# Shaping a minibinder against an ASCH domain-containing protein

The binder covers a surface of this ASCH domain-containing protein made largely of loops, edged by helices and short stretches of strand. Small and hydrophobic side chains lie there among aromatic rings and acidic groups. The binder itself is a helical protein of 85 residues.

Target sequence: MITASSSLSAFWEARRDESPELPEAVPEAWAFGATPEHADGLLDLVLRGVKDGTASSMWDYEATGDPLPRVGDLSVILDGLGEPCAVIETTDLRVVPFDQVGEEHARAEGEGDRTLAHWRAVQERYWREHSENPRGYEPDMPVLCERFRLLWPGAPAVG

Starting binder sequence: MEERERREAERIARVFRENPRAREFVLRAFAQVGLKDEEARERFREILEGWVSGGPTSPEGAEFFRRVLRRIFRHPIQFGRFLSQ

All structures and effects on binding described here come from computational prediction, not from laboratory measurement. Each mutant is built on the template, meaning the best design so far, and compared with it. Substitutions are always in the binder.

## 1. R21Y/A31Q

In the binder's second helix, R21 rests against target P36 and forms a salt bridge with E37, while binder A31 touches target A4. What follows from R21Y/A31Q?

Prediction: The mutant comes out behind and is dropped. It has no reliable placement on the target. Tyrosine cannot keep the salt bridge and glutamine needs more room than alanine, so either could be responsible.

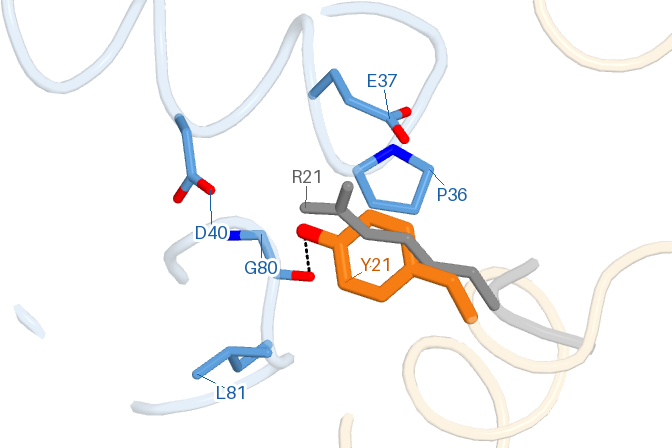
R21Y near target P36, E37 and D40, with the old side chain gray, the new one orange and target residues blue. Each close-up shows one of several predicted models, with close polar atoms joined by dashes; some don't hold up in repeat predictions, and the text doesn't count them.

## 2. Q78A/R81Y

In the binder's fifth helix, Q78 grazes target Y126, and R81 grazes Y126 and H130. How does Q78A/R81Y fare?

Prediction: The pair is predicted to improve binding and joins the template. Binder A78 settles against target A34. Binder Y81 lies among target A34, T35, H38, Y126 and H130, hydrogen-bonding to H38 and, through a backbone interaction, to H130. A ring with a hydroxyl plausibly suits this aromatic, partly polar site better than a flexible arginine, though the two substitutions share the credit.

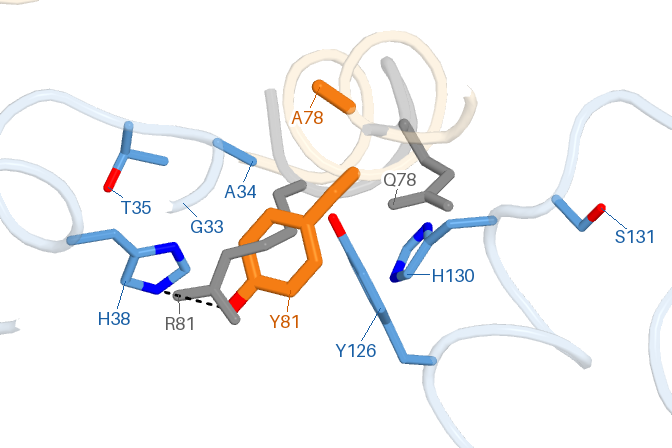
Q78A and R81Y with target A34, T35, H38, Y126 and H130.

## 3. H75D

Binder H75, in the loop before the fifth helix, hydrogen-bonds to the backbone of target A55. What does H75D do?

Prediction: It is computed to be strongly unfavorable, and the template stands. The binder shifts, placing D75 against target F32 and near the like charge of E111. Binder R21 loses its contacts with target P36, E37 and D40. In this setting, a carboxylate beside a hydrophobic ring and another acid seems a poor replacement for histidine.

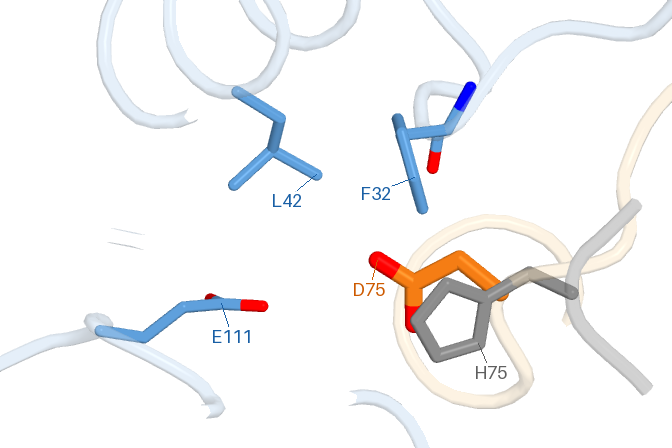
H75D with target F32, L42 and E111, the template superimposed on the mutant.

## 4. L35Y

Binder L35, in the loop after the second helix, only brushes target S6 and L8. What is the effect of L35Y?

Prediction: The mutant comes out ahead and becomes the template. Y35 nestles against target L8 and V26, suggesting that the larger ring reaches a hydrophobic patch that leucine scarcely uses. Nearby, binder A31 and Q32 gain hydrogen bonds to target S6, while some salt bridges elsewhere rearrange.

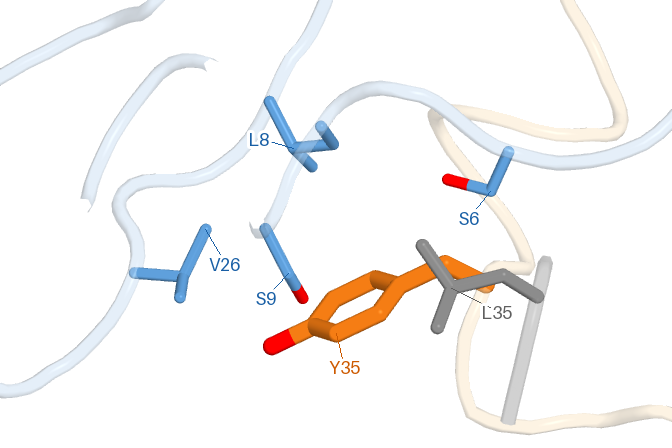
L35Y with target S6, L8, S9 and V26.

## 5. A40L/F82L

Binder A40, in the third helix, has no lasting contact with the target. Binder F82, in the fifth, leans on target T35. How does A40L/F82L compare?

Prediction: These substitutions are predicted to impair binding severely and are discarded. L40 still makes no lasting contact and L82 still meets target T35, but binder F73 loses touch with target F32. The contacts explain little; disturbed packing within the binder is one possibility.

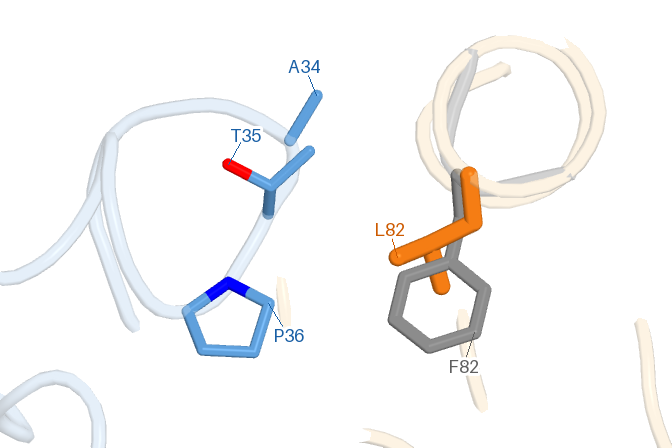
F82L beside target A34, T35 and P36.

## 6. F25K/F82H

Binder F25, in the second helix, covers target P36, G80, L81 and G82, while binder F82 touches target T35. What happens with F25K/F82H?

Prediction: The mutant falls far behind and is not kept. The model cannot dock it with confidence. Proline, leucine and glycine offer a flat, largely nonpolar surface that probably suits a phenyl ring better than a charged lysine, although H82 may contribute too.

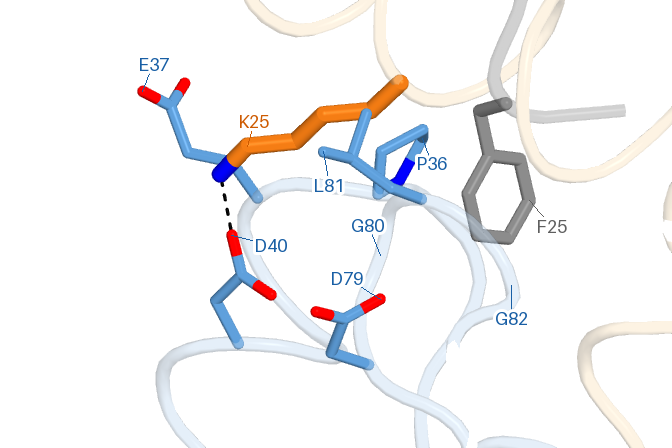
F25K with target P36, G80, L81 and G82.

## 7. A29L

Binder A29, in the second helix, lightly contacts target L78 and G82. What does A29L bring?

Prediction: A29L is computed to be highly unfavorable, so alanine stays. The leucine reaches target A31 and L78, but the binder moves. Its F25 leaves target L81 and G82 for A34 and T35, and its R28 loses G82. The added bulk probably pushes the helix out of its seat, costing more than the new contacts return.

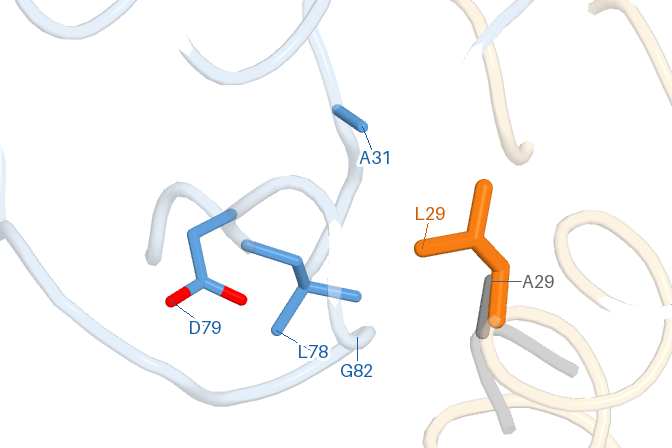
A29L with target A31, L78, D79 and G82.

## 8. L27D/F73L

Binder L27, in the second helix, touches target I2. Binder F73, in the fourth, lies along the target loop from A31 to T35. How does L27D/F73L perform?

Prediction: The pair is predicted to impair binding greatly, and the template is unchanged. No trustworthy binding arrangement emerges. Leucine may cover the loop less fully than phenylalanine, and aspartate puts charge at a hydrophobic position; their effects cannot be separated.

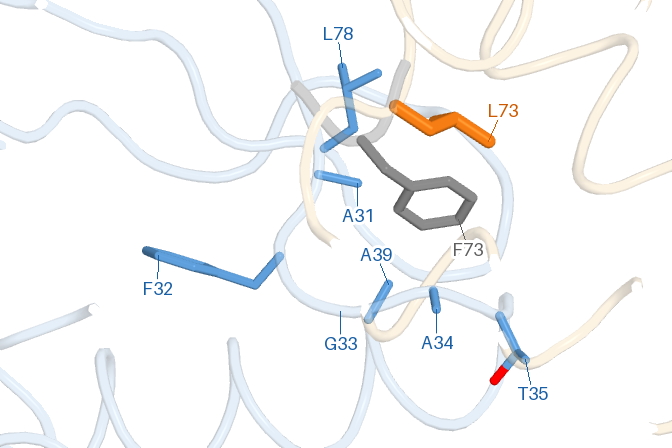
F73L with target A31 through T35, the mutant superimposed on the template.

## 9. R28A/A78V

Binder R28, in the second helix, lies across target L81 and G82, and binder A78 sits against target A34. What comes of R28A/A78V?

Prediction: This mutant comes out far behind and is set aside. A28 only skims target L81 and G82, while V78 keeps A34 and adds Y126. Losing the reach of arginine is a plausible cause, but the branched valine could also crowd its site.

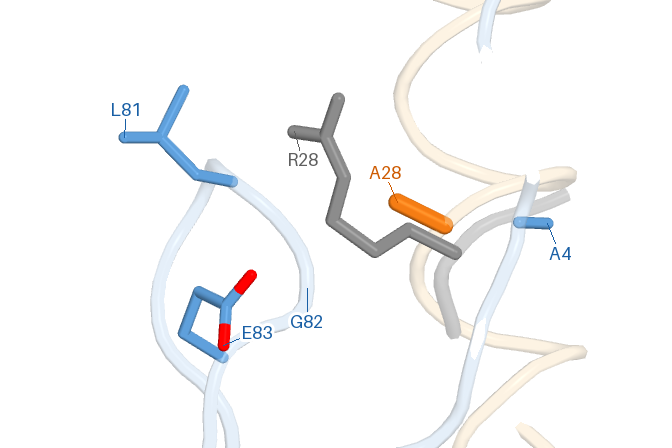
R28A near target L81, G82 and E83.

## 10. L27M/I72E

Binder L27 contacts target I2, and binder I72, in the fourth helix, shares a backbone-to-backbone hydrogen bond with target A31. What is the result of L27M/I72E?

Prediction: The combination is computed to be very unfavorable and is not adopted. Its position on the target is uncertain. Glutamate could make the same backbone bond in principle, so its charge may instead upset the packing that positions this helix. Both mutants that alter L27 fare badly, however, so that leucine may matter as well.

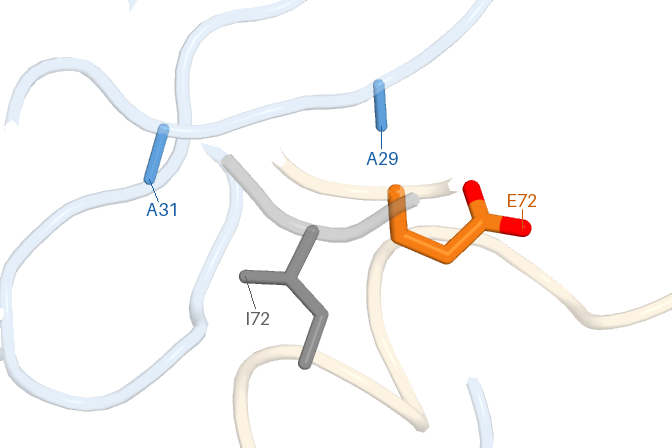
I72E with target A29 and A31, the mutant superimposed on the template.

## 11. H75D/I77S

Binder H75 now hydrogen-bonds to target S56. Binder I77, in the fifth helix, rests among target Y126, W127, H130 and S131. Where does H75D/I77S land?

Prediction: It comes out ahead, and both substitutions enter the template. S77 hydrogen-bonds to target D60 while still touching Y126 and H130. D75 contacts target Y126 and hydrogen-bonds to it, despite lying near the like charge of D60. Binder R70 and R74 regain salt bridges to target D66 and E146.

H75D alone is strongly unfavorable in mutant 3, so context matters. The small serine may let aspartate settle beside target Y126, but this template also carries Y35, and I77S is never tried alone.

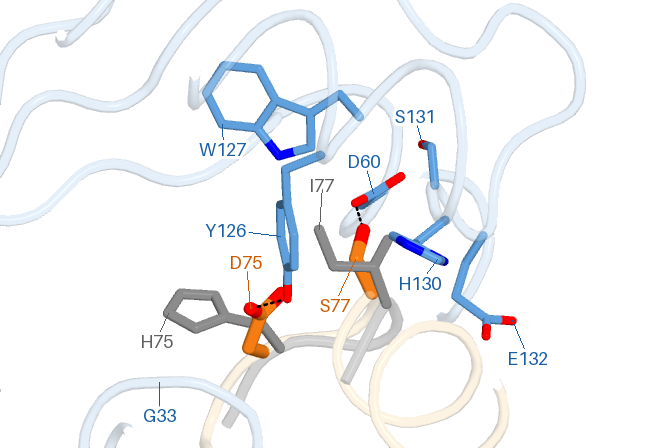
H75D and I77S with target D60, Y126, W127 and H130.

## 12. A40L/F82L

In the present template, binder A40 still lacks a lasting target contact, and binder F82 just brushes target A34. How does A40L/F82L behave on this background?

Prediction: Once more the pair is predicted to impair binding severely, and it is left out. L40 finds no stable partner, and L82 grazes target A34 and T35. Farther away, binder V33 loses target A29, and binder D75 no longer rests against target Y126. The repeat suggests an indirect effect on the binder's shape, without showing which substitution causes it.

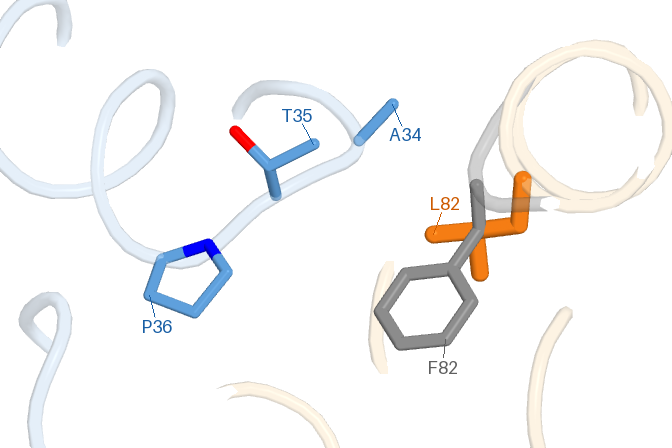
F82L with target A34, T35 and P36.

## 13. A31G/Q32E

In the second helix, binder A31 lightly touches target S5. Binder Q32 hydrogen-bonds to the backbone of target L8 and lies against L78 and P84. What does A31G/Q32E do?

Prediction: The mutant finishes far behind, leaving the template as it is. G31 has no persistent contact. E32 keeps the glutamine's contacts and adds a hydrogen bond to target S7, but brings negative charge close to E83. Repulsion, a helix loosened by glycine, or both could outweigh the extra bond.

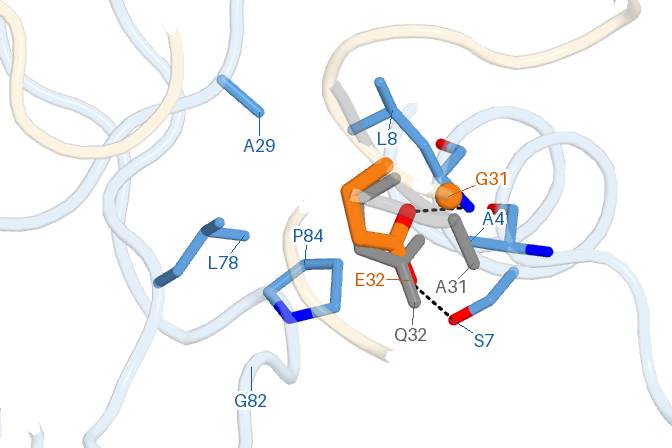
A31G and Q32E with target S7, L8, L78 and P84.

## 14. R28L/R66Q

Binder R28 now forms a salt bridge with target E83 besides covering L81 and G82. Binder R66, in the fourth helix, pairs with target E132. How does R28L/R66Q fare?

Prediction: The pair is computed to be strongly unfavorable, and both arginines stay. L28 makes only slight contact with target L81, and Q66 holds no steady partner. Both salt bridges disappear, which probably matters on this acidic surface, though the share of each is unknown.

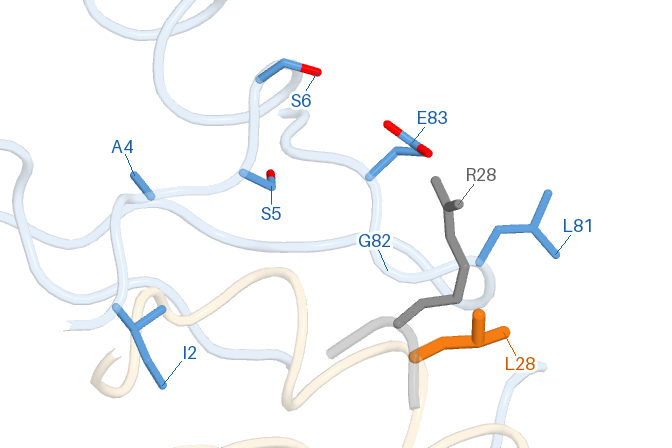
R28L with target L81, G82 and E83.

## 15. R28F/R74Y

Binder R28 contacts target L81, G82 and E83. Binder R74, in the loop after the fourth helix, lies against target W30 and P69 and forms a salt bridge with E146. What follows from R28F/R74Y?

Prediction: These substitutions are predicted to impair binding greatly and are not retained. The model finds no convincing way to seat the mutant. Aromatic rings offer nonpolar surface, but probably cannot replace arginine's combination of reach and positive charge.

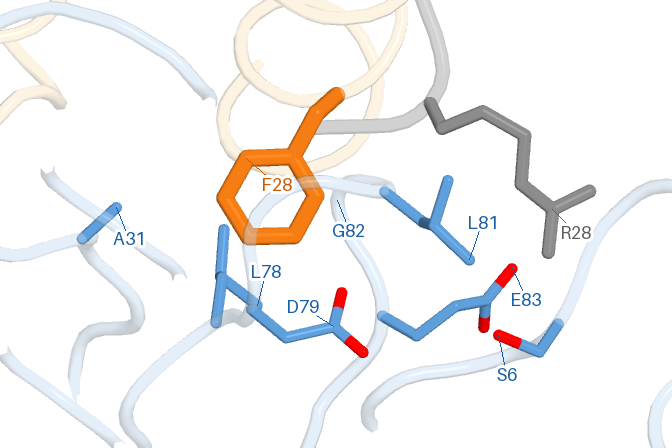
R28F with target L81, G82 and E83, the mutant superimposed on the template.

## The resulting design

The best design is mutant 11, carrying L35Y/H75D/I77S/Q78A/R81Y. It comes out far ahead of the starting binder in the prediction, with a confidently modelled interface.

Final binder sequence: MEERERREAERIARVFRENPRAREFVLRAFAQVGYKDEEARERFREILEGWVSGGPTSPEGAEFFRRVLRRIFRDPSAFGYFLSQ

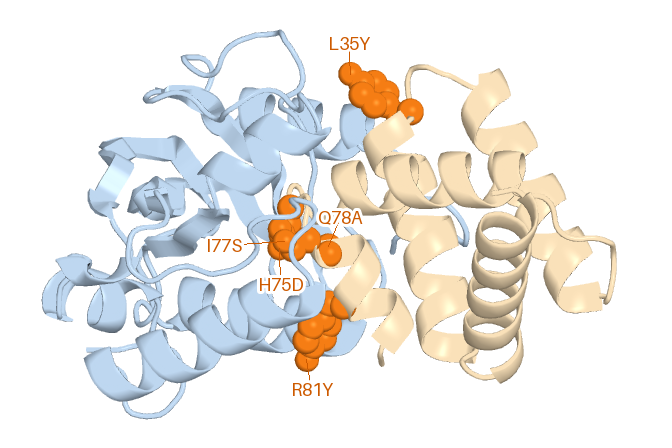
The whole final complex, with the target pale blue, the binder pale orange and side chains that differ from the start as orange spheres.

## What this target wants from a binder

The predictions favor aromatic side chains at binder positions 25, 35, 73 and 81. F25 covers target P36 and G80 to G82, Y35 reaches L8 and V26, F73 follows the A31 to T35 loop, and Y81 sits by H38, Y126 and H130. Of these, only Y35 is tested by a single substitution.

They also favor keeping arginines opposite the target's acids: R21 with E37 and D40, R28 with E83, R66 with E132, R70 with D66, and R74 with E146. Every mutant that replaces R28 falls far behind, though each carries another substitution.

Elsewhere in the binder, the favored design has alanine at 29 and 78, neutral Q32 bonded to the backbone of target L8, and I72 bonded to that of target A31. D75 is favored only in the design that also has S77 and Y35. The predictions argue against bulk at 29, against moving acids close to target E83 or E111, and against assuming that lightly contacting or noncontacting positions, such as 40 and 82, are free to change together.